The target was a GntR-family transcriptional regulator from Synergistales, possibly just one domain of the full protein. The site was a mostly helical surface with hydrophobic side chains set among charged ones, and the binder was a 63-residue minibinder.

Target sequence: MEKDRTPLREKVYNYLRSELAQGNLEPGRYIDMGSMAETLNISKTPLRDALILLESDGIVTIYPRRGIMVNPVTMDTIRDIYQIGAGLESVLMMSVFDYIAPVHINRMKDVINQAMNYFESDDFTYAYELNRMFHSVFHDLSKNVPLRKQLDDVYDRLFNFPARDFDSPEVKAEELGYWREHSTIVGLIEGGKKREVADFIRDIHWTLKEGYTRALHVLLPHEG

Starting binder: MTLEEYAEELLKMDLTEKEKEFFKFLIDFFVEAIKEDPDEVTEEEYAKALERFIEFVLRRARR

Here is the predicted structure of the unmutated complex.
Amino acid sequence: MEKDRTPLREKVYNYLRSELAQGNLEPGRYIDMGSMAETLNISKTPLRDALILLESDGIVTIYPRRGIMVNPVTMDTIRDIYQIGAGLESVLMMSVFDYIAPVHINRMKDVINQAMNYFESDDFTYAYELNRMFHSVFHDLSKNVPLRKQLDDVYDRLFNFPARDFDSPEVKAEELGYWREHSTIVGLIEGGKKREVADFIRDIHWTLKEGYTRALHVLLPHEG
Amino acid sequence: MTLEEYAEELLKMDLTEKEKEFFKFLIDFFVEAIKEDPDEVTEEEYAKALERFIEFVLRRARR
Repeated sequence: MEKDRTPLREKVYNYLRSELAQGNLEPGRYIDMGSMAETLNISKTPLRDALILLESDGIVTIYPRRGIMVNPVTMDTIRDIYQIGAGLESVLMMSVFDYIAPVHINRMKDVINQAMNYFESDDFTYAYELNRMFHSVFHDLSKNVPLRKQLDDVYDRLFNFPARDFDSPEVKAEELGYWREHSTIVGLIEGGKKREVADFIRDIHWTLKEGYTRALHVLLPHEG
Repeated sequence: MTLEEYAEELLKMDLTEKEKEFFKFLIDFFVEAIKEDPDEVTEEEYAKALERFIEFVLRRARR
């Protein structure tokens, strides 16, 4: 990991996230590079280098004569990210299925049990992290490093979206539904149902549920 | 940051009892995973999980 890339890239990224959260910045609108450089107290050259890294990650688009645009995050963008995750994880499951052993199944069950214990207490605080832990059990079995990195990027993009409203009974019901799907995945693995579990991941599990759609709609601007 | 550096940062934070419980579960999960599958489970994924938890705690604390 290059030292110059990490600190400055992260500084610029954190600035953009903060300005979006405060409503000072709107996705899809142009930002003046000079103004950003002044605010961050850096010159334009290292700022441009950092923005190039963020552009390669899909976070911004650099327009030579207009400035920088933070790429819009819309419901369609979130659905597009889900479709990518669906394809990548389904292919990954097919590739690792024969390496899933009882120890991995037990780890998946332990995560489900821990999550359901929190949910029984009406506590959804750690649902995202527990979800990452559940999926990591079989993701880690993949020898396809580029695939694992792309799938990690999908999860990182989803983590960086605005917080979902878990106070809504509707959103909580959808989250419980996702966790029942985790139990279904484990059951299909235990049953030796290789194709069925991969299809389930692609077609059912990686679906943005309607309760989340309504919660995100309140938090995200509509761009079209 | 290394795993040790992330863990040291968390120990300096004023964690709630619920955060301590989750931190313990998270550590136990990855320690056992690495012990059982040392060639498959990467320390990088463990470090990312700690980083996300640190960010969660920092967001809570910034209120």

Nothing here rests on binding measurements; all structures and effects are predictions.

At the start, Phe22, Phe25 and Phe29 on the binder's second helix lay along a target strip that included Val111, Tyr118, Leu130, Met133 and Val137. Phe53 and Phe56 on its third helix rested on the target's Tyr126 and Thr125, respectively. Every swap below was made in the binder, and each mutant was built on and compared with the best design so far, the incumbent.

The first mutant was Glu21→Asp + Thr42→Ile. Glu21 had only grazed the target's Tyr118, and Thr42 its Arg148. Carrying both swaps, the binder was predicted to bind far more strongly, and it became the incumbent. Asp21 hydrogen-bonded to the target's Gln114 and Tyr118, Ile42 packed against its Asp140, and binder Glu36 gained a salt bridge to target Arg107. The shorter acid may have positioned its carboxylate better, and isoleucine offered more packing surface, but neither swap was tested alone.

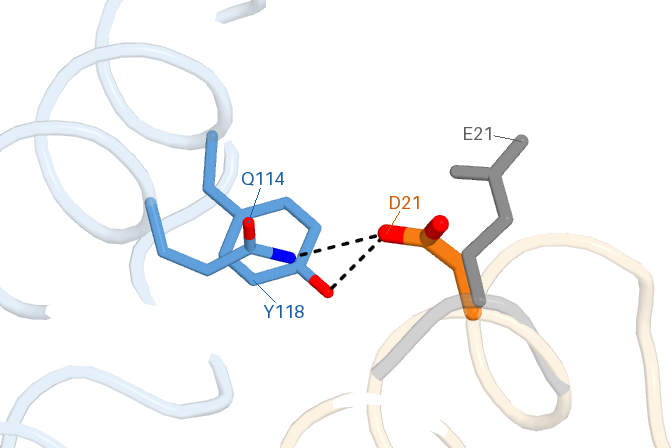
Glu21→Asp beside target Gln114 and Tyr118, with the old side chain gray, the new one orange and target residues blue. Each close-up shows one of several predicted models, with close polar atoms joined by dashes; only those that persist from model to model count as bonds in the text.

In Leu26→Asn + Lys48→Arg, the leucine had lightly touched the target's Glu129 and Met133, and the lysine had formed a salt bridge with its Asp152. What the pair did, basically, was reduce predicted binding sharply. No reliable pose emerged, so there were no new contacts to read. A polar amide among the binder's phenylalanines was a plausible culprit, though the arginine could have contributed.

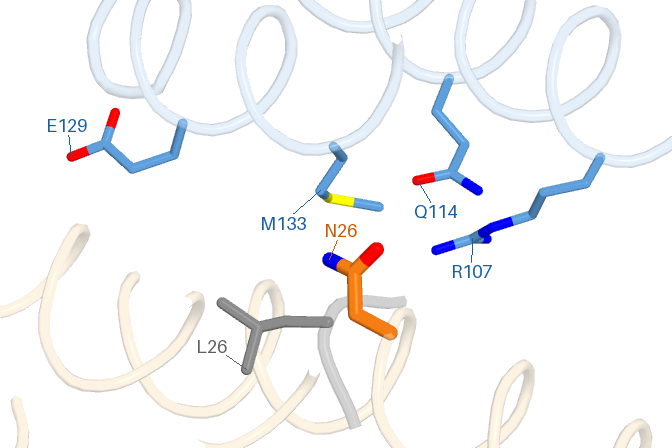
Leu26→Asn with target Arg107, Gln114, Glu129 and Met133.

Glu45→Arg replaced an acid that sat close to another acid, the target's Asp140. This variant was modelled as binding more tightly and took over as incumbent. Arg45 formed salt bridges with target Asp140 and Asp152 and packed against Arg132, despite their shared charge. Binder Arg52 also reached target Asp156, while the Glu36 bridge was lost. Turning repulsion into attraction at an acidic patch was the likely source of the gain.

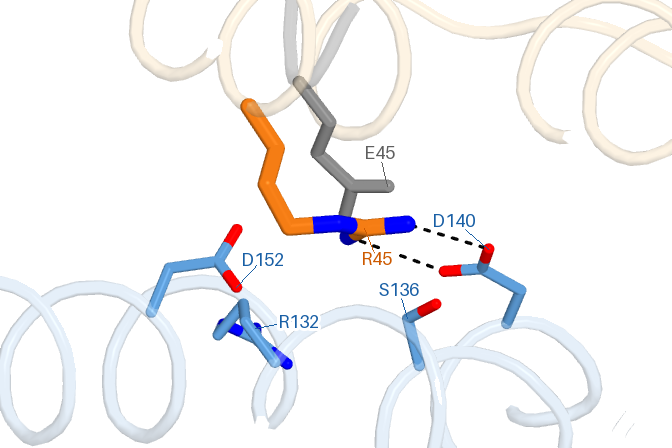
Glu45→Arg with target Arg132, Ser136, Asp140 and Asp152.

Asp37→Phe changed a loop residue that had no steady contact with the target. The swap was neutral for predicted binding, so the incumbent stayed. The ring packed on target Asp140 and Leu141, and binder Glu36 engaged target His104 and Arg107, but binder Val41 lost touch with target Arg148. The extra contacts apparently added little on balance.

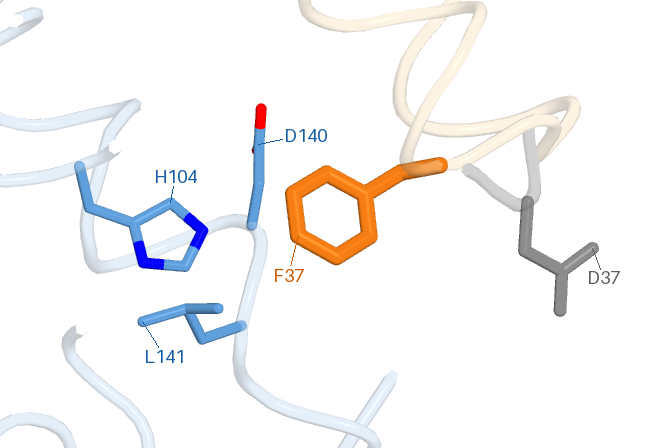
Asp37→Phe with target His104, Asp140 and Leu141.

Next came Val41→Gln + Glu51→Gln + Leu58→Glu. Val41 had packed against the target's Arg148 and Lys149, while the other two had no regular partners. With these swaps, the binder was expected to be about as strong as the incumbent, which was kept. Gln41 hydrogen-bonded to target Arg148 and Asp152, as an amide that both donates and accepts can. Gln51 only brushed the target and Glu58 stayed clear. Small gains and losses may have cancelled.

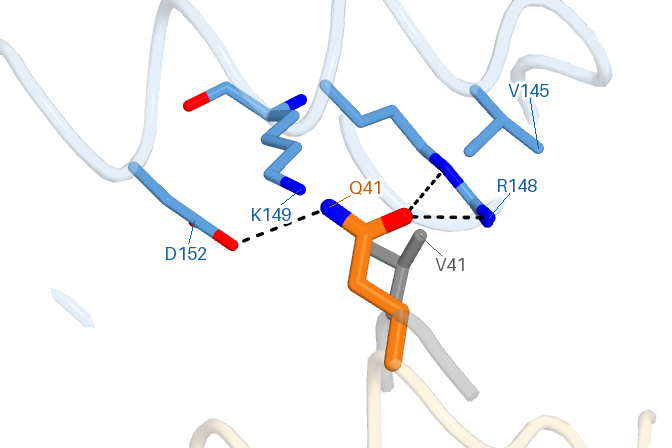
Val41→Gln with target Val145, Arg148, Lys149 and Asp152.

Leu58→Glu was then tried alone, replacing a leucine with no lasting target contact. Its effect was to reduce computed binding. Glu58 barely reached the target's Arg5, and binder Glu36 gained a hydrogen bond to target His104, neither of which explained the drop. The leucine may have helped support the binder's own fold.

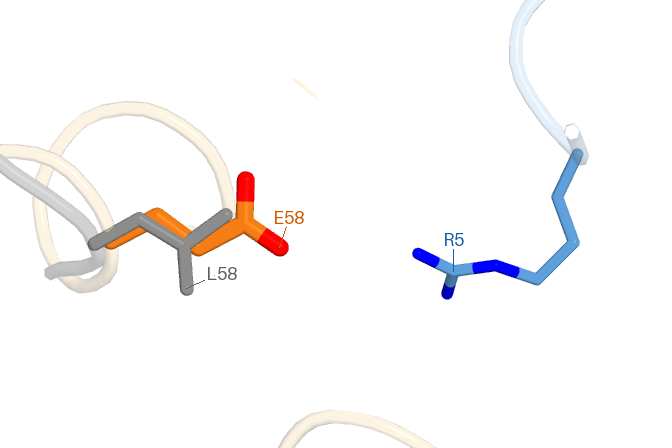
Leu58→Glu with target Arg5.

Glu55→Asp shortened a side chain that had just skimmed the target's Asn14. This variant was predicted to bind about as tightly as the incumbent and was not kept. Asp55 skimmed target Thr6 instead, and binder Val41 lost its packing on target Arg148. Position 55 seemed too peripheral for the acid's length to matter much.

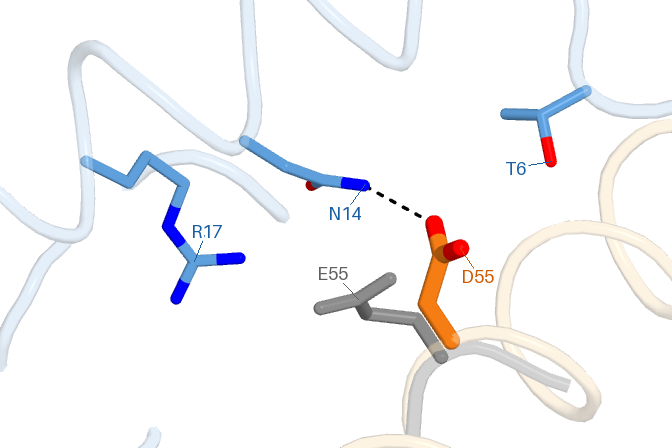
Glu55→Asp with target Thr6, Asn14 and Arg17.

Glu55→Asp + Leu58→Glu combined those swaps, at positions that offered only that faint touch on target Asn14. The combination was unfavorable for predicted binding. The pose shifted, with Asp55 packing on the target's Tyr63 and bridging to its Arg66, and Glu58 bridging to its Arg65. Binder Val41 again left target Arg148. The result resembled that of Leu58→Glu alone, so the new salt bridges apparently did not make up for that swap's cost.

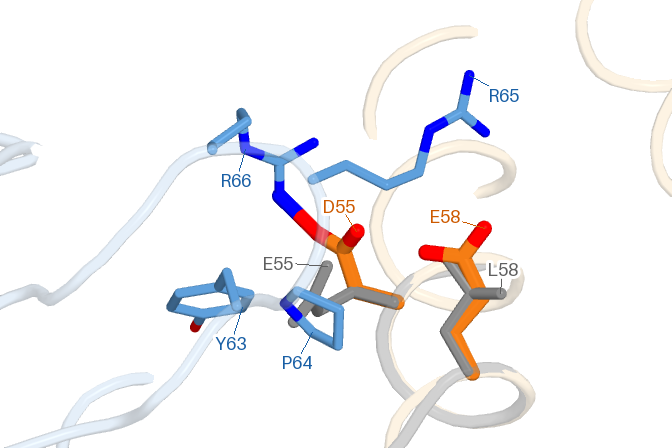
Glu55→Asp + Leu58→Glu with target Tyr63, Pro64, Arg65 and Arg66, the old binder laid onto the new pose.

Arg45→Ser + Arg52→Val replaced two arginines. Arg45 had bridged to the target's Asp140 and Asp152, while Arg52 had bridged to its Glu129 and Asp156 and packed on its Phe159. Carrying these swaps, the binder was modelled as far weaker than the incumbent. Ser45 made no steady contact, and Val52 barely met target Arg17 and Glu129. Short, uncharged side chains presumably could not replace the arginines' reach and charge, though each swap's share was unknown.

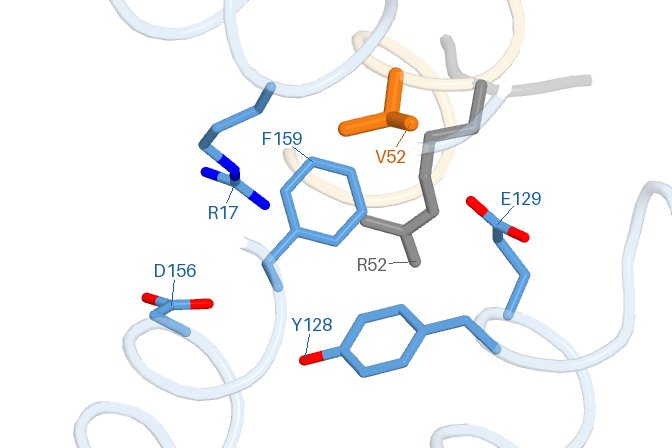
Arg52→Val with target Arg17, Tyr128, Glu129, Asp156 and Phe159.

In Val41→Gln + Glu51→Gln + Glu55→Asp, the valine had leaned on target Arg148 and Lys149, Glu51 had been free, and Glu55 had grazed target Asn14. These swaps basically left predicted binding as it was, and the incumbent stayed. Gln41 hydrogen-bonded to target Arg148, including its backbone, and to Asp152. Gln51 made only glancing contact, and Asp55 hydrogen-bonded to target Ser18 and Gln22. Binder Arg45 lost its bridge to Asp152, so the mutant may simply have traded polar contacts.

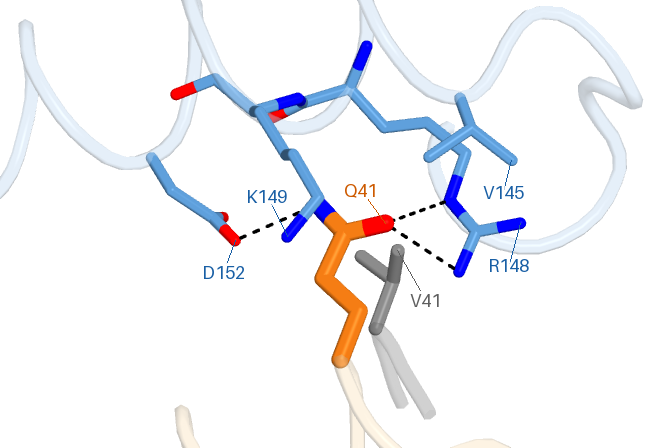
Val41→Gln with target Val145, Arg148, Lys149 and Asp152.

Tyr6→Gln + Phe22→Val involved a first-helix tyrosine with no steady target contact and a phenylalanine packed against the target's Tyr118, Tyr126, Glu129 and Leu130. This variant was computed to bind much less tightly. Val22 still met both target tyrosines but no longer reached Glu129 or Leu130, and Gln6 made no steady contact. An underfilled hydrophobic patch was the likely reason, although Gln6 could also have affected the fold.

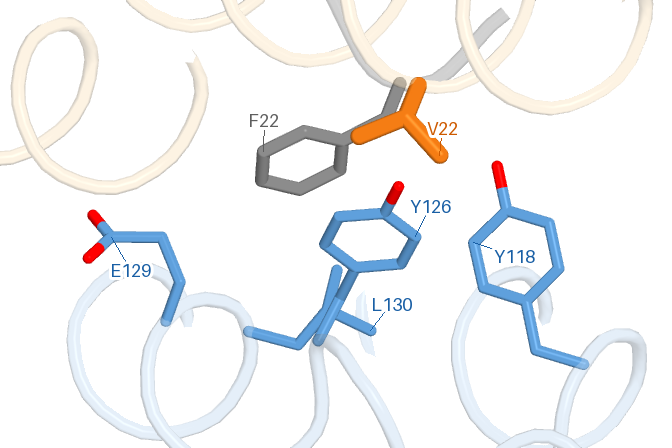
Phe22→Val with target Tyr118, Tyr126, Glu129 and Leu130.

Leu26→Ala trimmed a side chain that packed on the target's Met133. The swap was strongly unfavorable for predicted binding. Ala26 still touched Met133, but the pose moved. Binder Val41 came off target Arg148 and Lys149, and binder Arg45 off target Arg132, although binder Tyr46 gained a hydrogen bond to target Asp140. Together with the asparagine mutant, this suggested that leucine's hydrophobic bulk helped seat the helices.

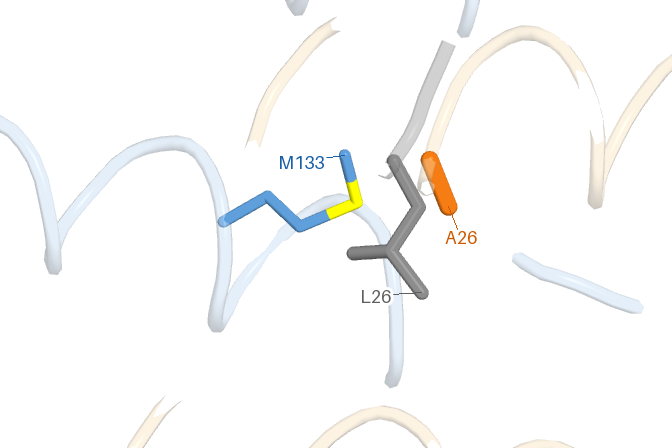
Leu26→Ala with target Met133.

Tyr6→Leu + Glu51→Gln + Glu55→Asp changed residues whose only contact was Glu55 brushing target Asn14. Carrying all three, the binder was expected to be about as strong as the incumbent, and they were not kept. None of the new side chains held a target contact, and binder Arg45 lost its bridge to target Asp152. These positions appeared fairly tolerant, which pointed more toward Phe22→Val as the cause of the loss seen with Tyr6→Gln + Phe22→Val.

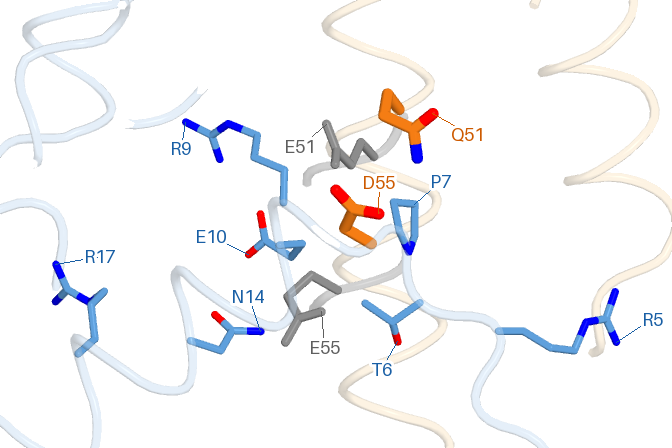
Glu55→Asp and Glu51→Gln with target Arg5, Thr6, Pro7, Arg9, Glu10, Asn14 and Arg17.

Val41→Glu put an acid where valine had packed on the target's Arg148 and Lys149. It left modelled binding essentially unchanged, and the incumbent held. Glu41 formed a salt bridge with Lys149, and binder Glu36 engaged target His104 and Arg107. However, Glu41 also sat near target Asp152, which lost its bridge to binder Arg45. On this mixed-charge surface, attraction and repulsion probably offset each other.

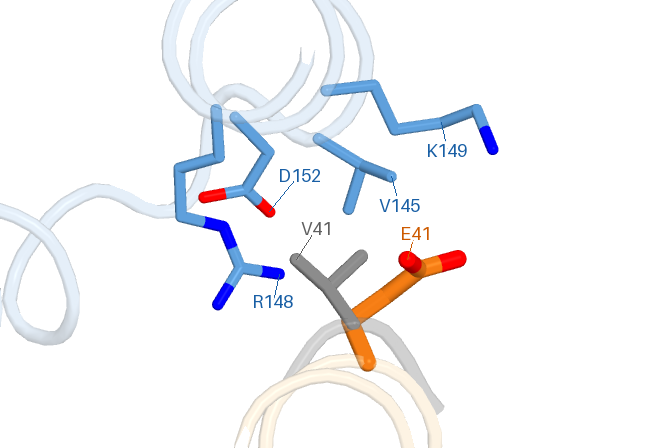
Val41→Glu with target Val145, Arg148, Lys149 and Asp152.

Asp37→Phe + Val41→Gln + Leu58→Glu brought together earlier swaps. Asp37 and Leu58 had lacked steady partners, and Val41 had rested on target Arg148 and Lys149. This variant was predicted to bind more tightly and became the incumbent. In a shifted pose, Phe37 packed on target Asp140 and Leu141, while Gln41 packed on target Val145 and Lys149 and hydrogen-bonded to Arg148 and Asp152. Glu58 barely touched target Arg5. Binder Glu36 engaged target His104 and Arg107, Arg45 moved away from target Arg132, and Arg52 lost its bridge to target Asp156. Since Phe37 alone had been neutral and Glu58 alone unfavorable, the gain seemed to depend on the combination.

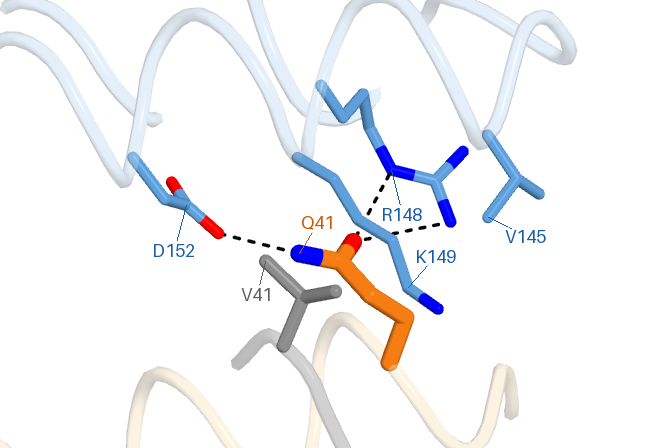
Val41→Gln with target Val145, Arg148, Lys149 and Asp152.

Glu36→Asp + Arg52→Lys preserved both charges. Glu36 had hydrogen-bonded to the target's His104 and bridged to its Arg107, and Arg52 had bridged to its Glu129 and packed on its Arg132. The pair was unfavorable for computed binding. Asp36 had no steady partner, and Lys52 ended up near a like charge, target Arg17. Binder Phe37 also lost its packing, and Gln41 left target Val145. Reach and shape probably mattered as well as charge, though the two swaps were not separated.

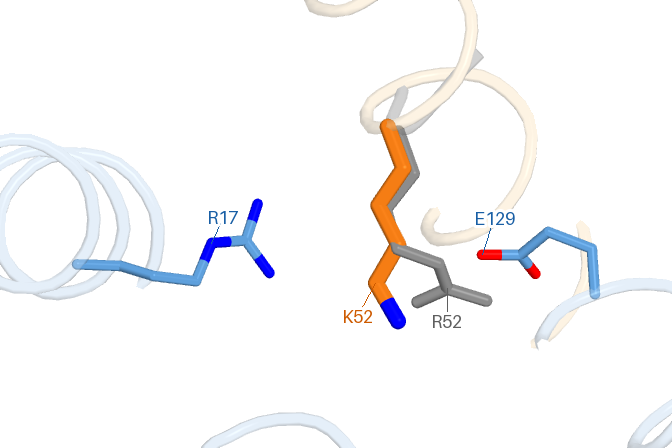
Arg52→Lys with target Arg17 and Glu129, the old binder laid onto the new pose.

In Phe37→Tyr + Ala49→Lys + Phe56→Thr, Phe37 had packed on the target's Asp140 and Leu141, Ala49 had grazed its Glu129, and Phe56 had covered its Thr125 and Tyr126. With these swaps, the binder was predicted to be far weaker. The pose shifted, and Tyr37 kept the packing and added a hydrogen bond to target His104. Lys49 pressed against the positive target Arg132, Thr56 barely touched its old partners, and binder Arg52 left target Glu129 for Asp156 and Asn160. Charge repulsion and lost aromatic packing were the likelier causes, but no swap was isolated.

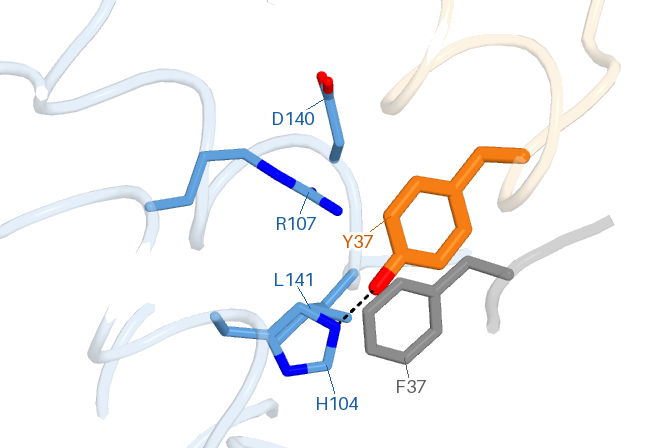
Phe37→Tyr with target His104, Arg107, Asp140 and Leu141.

The best design overall carried Glu21→Asp + Asp37→Phe + Val41→Gln + Thr42→Ile + Glu45→Arg + Leu58→Glu. It was predicted to bind far better than the starting design, with a confidently modelled interface.

Final binder: MTLEEYAEELLKMDLTEKEKDFFKFLIDFFVEAIKEFPDEQIEERYAKALERFIEFVERRARR

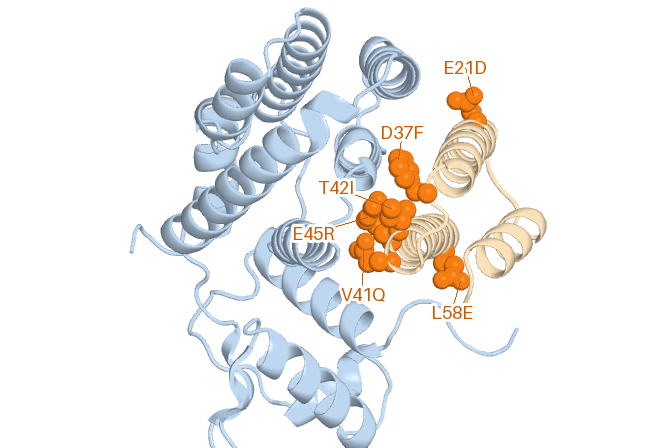
The final complex, with the target pale blue, the binder pale orange and side chains that differ from the start as orange spheres.

For this target, the predictions favored large hydrophobic side chains at the heart of the interface: binder Phe22 against target Tyr118, Tyr126 and Leu130, Leu26 on target Met133, and Phe56 over target Thr125 and Tyr126. Binder Phe25, Phe29 and Phe53 also packed there but were never varied. The clearest single gain came from arginine at binder position 45, facing target Asp140 and Asp152.

With evidence only from combinations, the predictions also favored binder Arg52 toward target Glu129, Asp21 toward target Gln114 and Tyr118, Glu36 toward target His104 and Arg107, and Ile42 and Phe37 beside target Asp140. Binder Gln41 suited the mixed charges of target Arg148 and Asp152, while positions 51 and 55 mattered little in the swaps tried. The models argued against shrinking the central hydrophobic residues, putting an acid at 45, shortening the charged side chains at 36 and 52 together, using Leu58→Glu on its own and, more tentatively, pushing a lysine at 49 against target Arg132.